# Reading a nanobody interface on a RimJ/RimL acetyltransferase

The target was an actinomycete protein N-acetyltransferase of the RimJ/RimL family, possibly a single domain of it. The site spanned strands, a helix and nearby loops, mixing acidic side chains with nonpolar patches.

Target sequence: MLPRIDAIRTARLVLRPFDADDVEDVWDYQREAVVARYMPWRERDRDEVAAAVRQMVTEDALSGEGDCLSLAVTDPGSGTVIGQVELVWLSETGGLGEIGFVFSPRFQGQGMATEAVRELLRLAFERLGLHRVVGRCVAGNSASAALLRRVGMRQEAHFVEGCLLKGRREDELVFAVLRSEWRRPQK

Starting nanobody: QVQLQESGGGSVQAGGSLTLSCAASGYTFSILYTGWFRQAPGKENEGVAAIRKKDSSTTYADSVKGRFTISRDNAKDTVYLRMNSLKPEDTAIYYCASGRRGYGGLKGFRYWGQGTQVTVSS

Predicted starting complex, target first:
């Protein structure tokens, strides 16, 4: 299990649990059509974001199989939430997890998303002790596929029309990394 | 890959009942939420009910509360929608959907079945 997470500092970021005051920053990127393009949700209005943030505020630990950990990715200078990362504990017996991420388009292309996801993988392998972590994306989402490769994941599957997003059939890519393949962790 | 297969659709008179089934197969570890959605002729797809695998907590659309019940059988990876007191406006194609997140209960599922027709005549 992974107890309640405090703030985690990286070279350029702070990853921390969400709080209710994050609604405005989250809405700033979740209302964007480009952010919603490859997500199972449409551009979110403020009420939808408030509901999502209320859920994410509760996701600050991994106590058992089926739990989700959600972390705000923040710029430490401004405190602005620039994105979100998540880790789902899929199977305790199998040691399986899945990661997800969404980032503001204003902060993409600077390696910040890669840095955040690497830290999430470090949590998964070093603190939760998972055996295998997966990431999924729509095949057309080349930025997400590239990020998953950059953090050391291997593409293991391409499912033709494997998902349906907002009425549109899309191909799904599945990436994975094993604990034995993970780079030496930061101490 | 997750595969979802609906069954149990058909025609029924107003006031009648039907039970839909959704059998999941494949990589079912990623199925943490399962829901039912429907699309009536000329209308957008809408969420009807959803259930969480971990604790069996449920969410219902207001239009079906008190009439429909979603449940699951953990041993069979199967989710059911029992529909009572059916009305002509319940006529639609019903889709089973699933994902690892509920996204506010009735939204944002990635994996979908082919759909099963429910027709309620007056």
């Amino acid at each position: 299990m992974l107890p309640r997470i405090d703030a985690i500092r990286t070279a350029r970021l702070v990853l921390r649990p969400f709080d209710a005051d994050d609604v405005e920053d989250v809405w700033d990127y979740q209302r964007e059509a480009v952010v919603a393009r490859y997500m199972p949700w449409r551009e979110r209005d403020r009420d939808e974001v408030a509901a999502a943030v209320r859920q994410m505020v509760t996701e600050d630990a991994l106590s058992g199989e089926g739990d989700c950990l959600s972390l705000a990715v923040t710029d430490p200078g401004s405190g602005t939430v620039i994105g979100q990362v998540e880790l789902v504990w899929l199977s305790e017996t199998g040691g399986l997890g899945e990661i997800g991420f969404v980032f503001s388009p204003r902060f993409q292309g600077q390696g910040m998303a890669t840095e955040a996801v690497r830290e999430l993988l470090r949590l998964a392998f070093e603190r939760l002790g998972l055996h295998r972590v997966v990431g999924r994306c729509v095949a057309g989402n080349s930025a997400s596929a590239a990020l998953l490769r950059r953090v050391g994941m291997r593409q293991e599957a391409h499912f033709v029309e494997g998902c349906l997003l907002k009425g549109r059939r899309e191909d799904e890519l599945v990436f994975a990394v094993l604990r034995s393949e993970w780079r030496r962790p930061q101490k | 890959q997750v595969q979802l297969q609906e069954s149990g659709g058909g025609s029924v008179q107003a006031g009648g009942s039907l039970t839909l089934s959704c059998a999941a197969s494949g990589y079912t570890f990623s199925i943490l939420y399962t829901g039912w959605f429907r699309q009536a002729p000329g209308k957008e797809n809408e969420g009807v009910a959803a259930i969480r695998k971990k604790d069996s907590s449920t969410t219902y659309a207001d239009s079906v509360k008190g009439r429909f019940t979603i449940s699951r059988d953990n041993a069979k990876d199967t989710v059911y929608l029992r529909m009572n007191s059916l009305k002509p406006e319940d006529t639609a194609i019903y889709y089973c959907a699933s994902g690892r997140r509920g996204y506010g209960g009735l939204k944002g599922f990635r994996y979908w079945g082919q759909g099963t027709q429910v027709t309620v005549s007056s």

Every structure here was computed, and every verdict on binding came from a predicted interface score rather than a measurement. Numbering is sequential along each chain, not an antibody scheme. Mutations are always on the binder, and the baseline is the best design so far.

## Round 1: K107H and G108F

In CDR3, K107 formed a salt bridge with target E48, while G108 grazed target P40. The double mutant ranked lower than the start and was dropped.

F108 rested against P40, but H107 found no steady partner. The pose shifted, and binder R100 lost its bridge to target E86 and sat near the like-charged target R136. The added packing apparently did not repay that disruption.

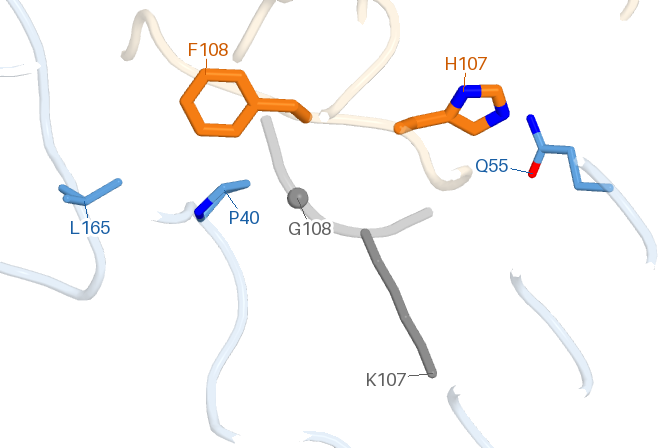
K107H and G108F near target P40, Q55 and L165, with the old binder overlaid on the new pose (old side chains gray, new orange, target blue). The close-ups each come from a single predicted structure, whose polar contacts are dashed; the discussion ignores those that don't recur across predictions.

## Round 2: K107R and Y111D

K107 paired with target E48, and Y111, late in CDR3, lay against target C163 and E172, hydrogen bonding to the latter. The modelled interaction got much weaker, so the baseline stayed.

No reliable pose emerged. Arginine preserved the charge, making aspartate the likelier culprit: it removed a ring and put acid near acid. Neither was tested alone.

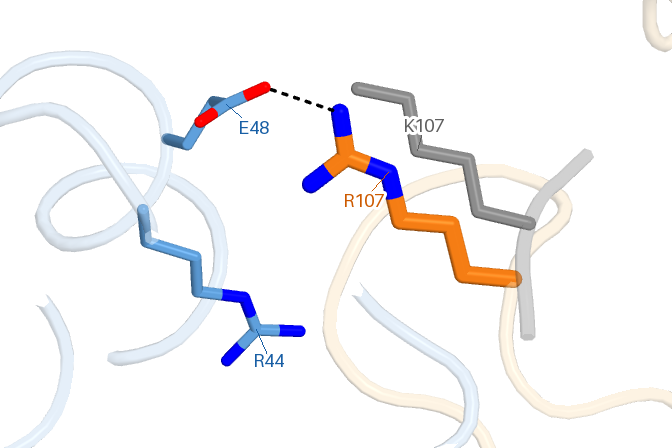
K107R beside target R44 and E48.

## Round 3: G99S and R100F

In CDR3, G99 had no lasting target contact, whereas R100 bridged target E86 and E98. This variant was far inferior by the score and was discarded.

The model could not place it confidently. A rigid ring may have suited the acidic patch poorly, or serine may have restricted the loop.

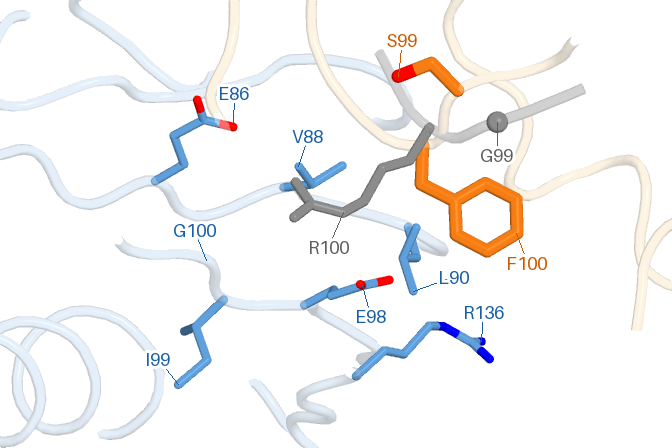
G99S and R100F near target E86, E98 and R136.

## Round 4: Y103D and G108I

CDR3's Y103 leaned on target P40 and W41, with G108 just brushing P40. The pair was computed to be strongly unfavorable, leaving the baseline unchanged.

Again the pose was uncertain. Aspartate is a poor substitute for a ring against proline and tryptophan, though the branched isoleucine could also have strained the loop.

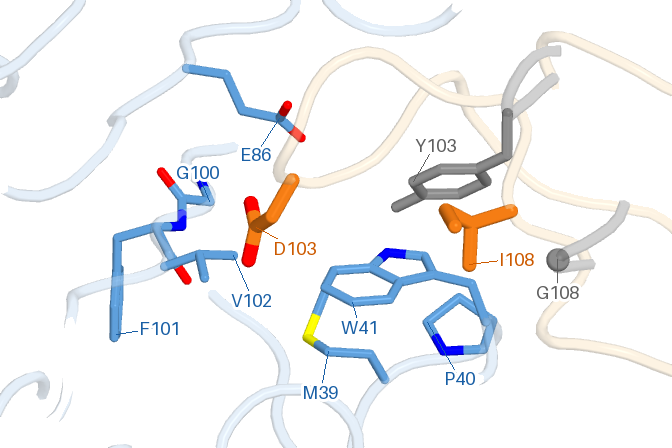
Y103D and G108I overlaid on the baseline pose, near target P40, W41 and E86.

## Round 5: R100S

This mutation changed only R100, the partner of target E86 and E98. It ranked higher and became the baseline.

S100 hydrogen bonded to E98. Elsewhere, binder R101 gained packing on target V88, binder R110 a salt bridge to target E172, and binder Y111 a hydrogen bond to target R136. A small polar residue probably let its neighbors settle, which outweighed the lost bridges.

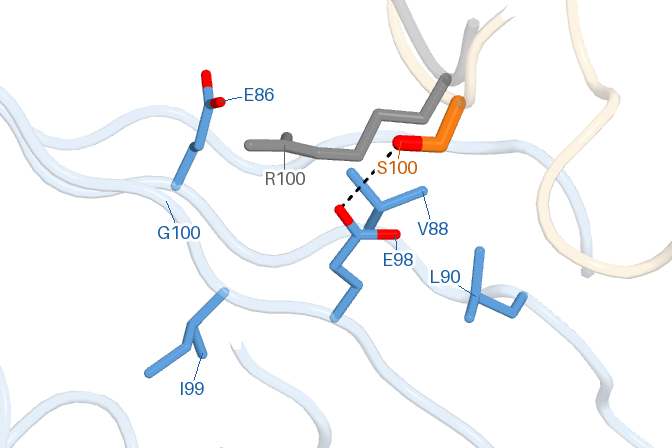
R100S among target E86, V88, L90 and E98.

## Round 6: L32I

L32 in CDR1 sat against target G66. With isoleucine there, the modelled interaction got weaker, and leucine was retained.

I32 reached target L90 as well as G66, but CDR3 lost its contacts with target Q55, W41 and E48. Branching close to the backbone may have nudged the binder, trading a local gain for distant losses.

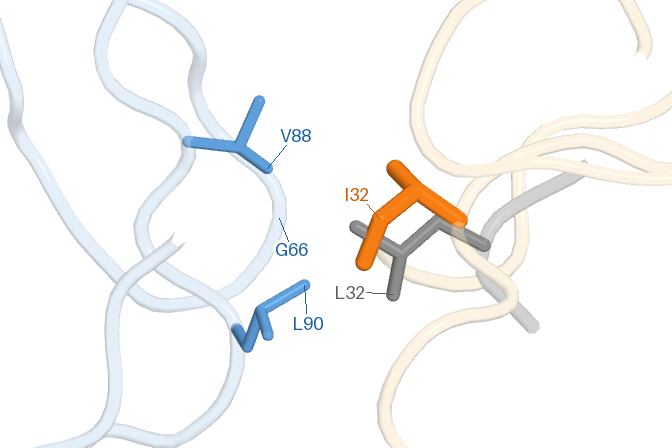
L32I beside target G66, V88 and L90.

## Round 7: R110Y

R110 in CDR3 touched target C163, bridged E172 and made a backbone-to-backbone hydrogen bond with L164. Tyrosine was inferior by the score and was not kept.

Y110 preserved the backbone bond and packed against target P40, C163 and L165. The salt bridge vanished, as did CDR3 contacts with target E98, Q55 and W41, suggesting that charge mattered more here than extra packing.

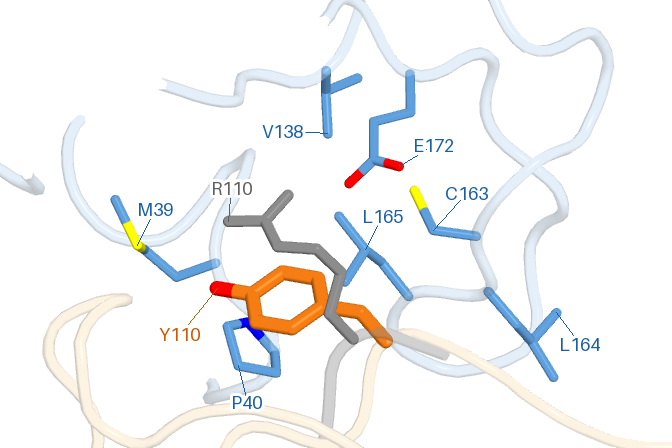
R110Y near target P40, C163, L164, L165 and E172.

## Round 8: G104P and K107E

G104 in CDR3 only skimmed target Q55, and K107 still paired with target E48. Together the mutations were computed to be favorable, and both joined the baseline.

P104 nestled against target helix residues A51, A52 and Q55. E107 lay on target W41 and bridged R44, so the reversed charge found a different partner. Proline may also have stiffened the loop, but the credit could not be divided.

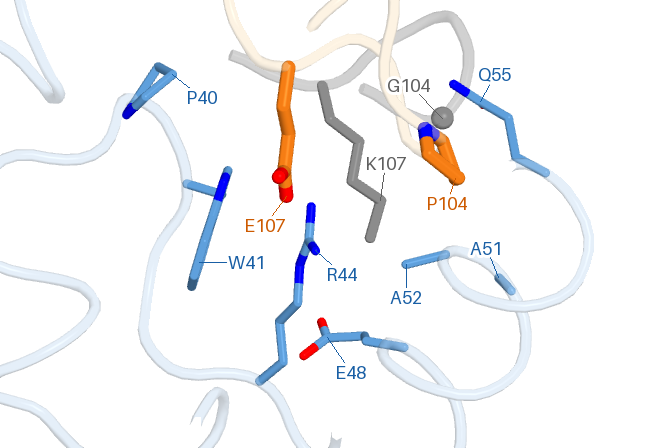
G104P and K107E with target W41, R44, E48, A51, A52 and Q55.

## Round 9: S100K and Y111L

S100 hydrogen bonded to target E98, and Y111 both bonded to and packed against target E172. The variant ranked far lower and was set aside.

K100 made a salt bridge with E98, but L111 hardly reached target G162. The pose moved, shedding CDR1 and CDR2 packing. Losing the tyrosine and restoring a long side chain at 100 were both plausible costs.

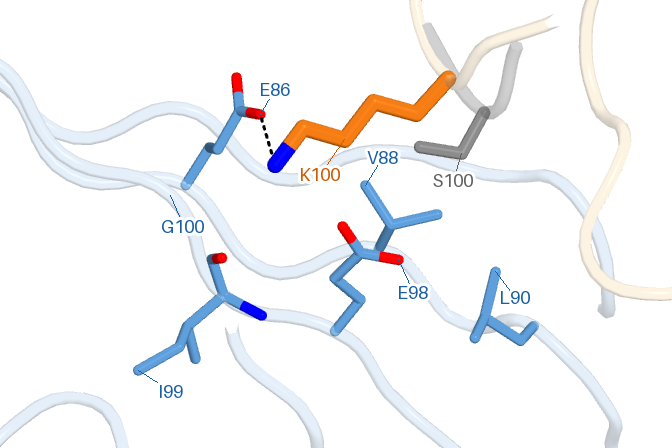
S100K near target E86, V88 and E98.

## Round 10: K54R and Y103I

K54 in CDR2 lay along target G66 and D67, bridging the aspartate, while Y103 rested on target W41. The modelled interaction weakened sharply, so neither mutation was carried forward.

R54 held the D67 bridge but no longer packed on G66, and I103 had no consistent contact. As in round 4, the missing ring was a reasonable suspect, although hydrogen bonds to target G66 and Q55 also disappeared.

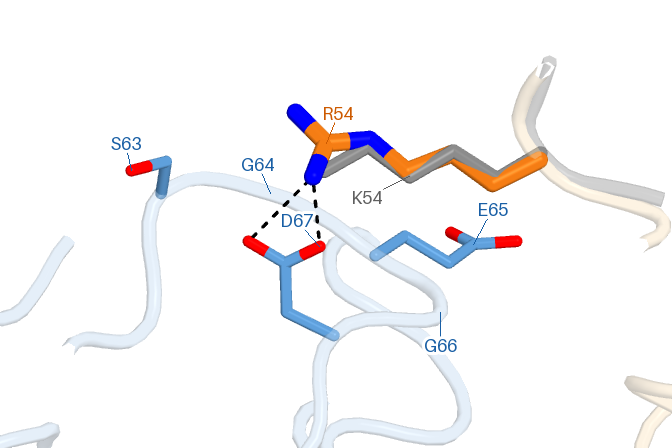
K54R beside target E65, G66 and D67.

## Round 11: G108A and Y111W

G108 lay at the edge of target P40, and Y111 engaged target E172. By the score, this pair was far inferior, and the baseline held.

A108 still only grazed P40. W111 packed on target R136 but gave up E172, and binder Y103 lost target W41. Tryptophan's larger ring apparently could not replace tyrosine's bonding, though alanine may have contributed.

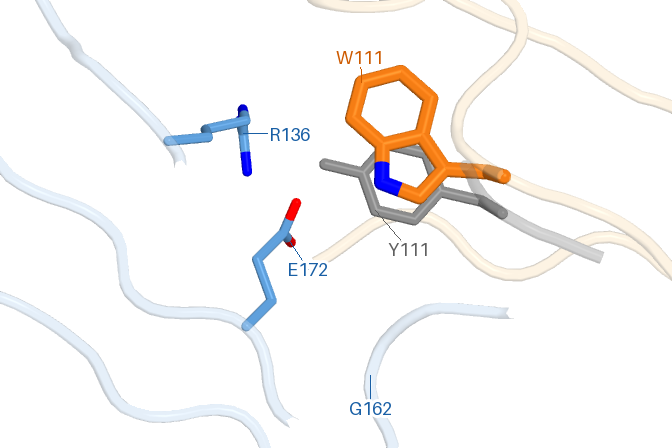
Y111W near target R136, G162 and E172.

## Round 12: Y27R and R101F

Y27 in CDR1 lightly touched target L96 and R136. R101 in CDR3 bridged target E59 and E86 and lay against C68 and V88. The combination was computed to be highly unfavorable and was dropped.

R27 made no stable contact. F101 packed on the target strands around E86, V88 and E98, and the pose shifted. A neutral ring could not pair with the glutamates, which probably accounted for much of the loss.

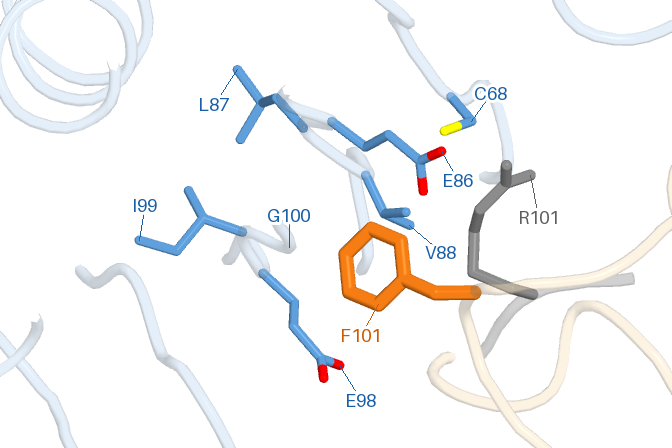
R101F among target C68, E86, V88 and E98.

## Round 13: L32F and G102Y

L32 now touched target G66 and L90, and the backbone of CDR3's G102 hydrogen bonded to target Q55. The double mutant ranked lower, so both were left behind.

F32 added target E65, but Y102 had no lasting contact. CDR2 lost its hold on G66, and binder S100 its bond to target E98. Either ring may have been awkward to accommodate.

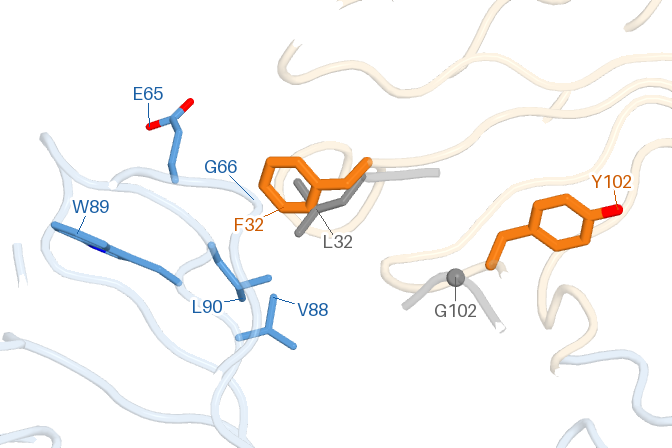
L32F and G102Y, with target E65, G66, V88 and L90.

## Round 14: F29Y and G102M

F29 in CDR1 rested on target S91 and L96, while G102 bonded to target Q55 through its backbone. The modelled interaction got stronger, and this became the baseline.

Y29 and M102 kept those same contacts. Binder Y103 gained a hydrogen bond to target E86, while binder K54 lost packing on target D67. A subtle loop adjustment was possible, but the contacts did not clearly explain the gain.

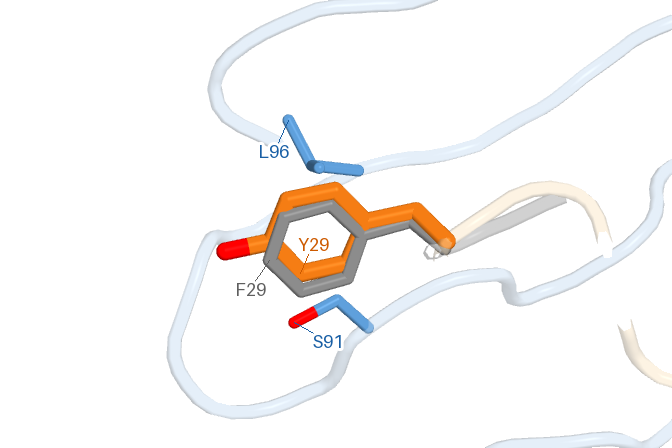
F29Y against target S91 and L96.

## Round 15: S100F and M102A

S100 bonded to target E98, and M102's backbone to target Q55. This variant ranked far below the baseline and was discarded.

F100 pressed against E98 without a hydrogen bond, and A102 lost Q55. Binder R101 gained a bond to target S70 but left C68. The result fitted a preference for something small and polar at 100, although alanine's share was unknown.

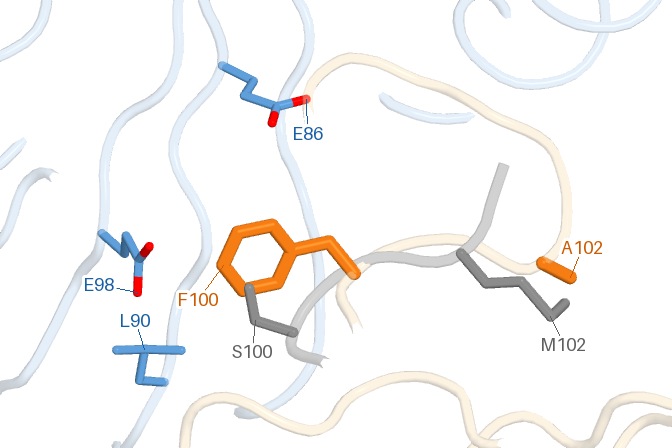
S100F and M102A, with target E86, L90 and E98.

## What this target wants

The best design came from round 14 and carried F29Y, R100S, G102M, G104P and K107E. It ranked far higher than the start, with a confidently predicted interface.

Final sequence: QVQLQESGGGSVQAGGSLTLSCAASGYTYSILYTGWFRQAPGKENEGVAAIRKKDSSTTYADSVKGRFTISRDNAKDTVYLRMNSLKPEDTAIYYCASGSRMYPGLEGFRYWGQGTQVTVSS

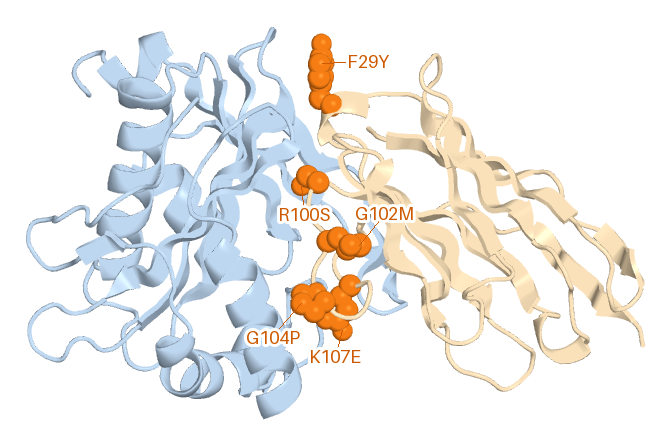
The final complex, with the target pale blue, the binder pale orange and side chains that differ from the start as orange spheres.

The predictions favored a CDR3 with matched charges: R101 for target E59 and E86, R110 for E172, and E107 for R44. They favored a small polar residue at 100 facing target E98, and tyrosines at 103 and 111, which offered both packing and hydrogen bonds, to target W41 and E86 and to R136 and E172 respectively. Proline at 104 fitted against the helix, and methionine at 102 preserved the backbone bond to target Q55.

Outside CDR3, the favored design had an aromatic at 29 on target L96, leucine at 32 by G66 and L90, and R52 and K54 pairing with D67. Framework Q1 and W112 rested on target F159 and L164.

The predictions argued against bulk at 100, replacing either CDR3 tyrosine, swapping R101 or R110 for a ring, and enlarging G108. Most of that evidence came from paired mutations, so individual blame remains tentative. Extra local packing repeatedly ranked lower when contacts elsewhere were lost with it.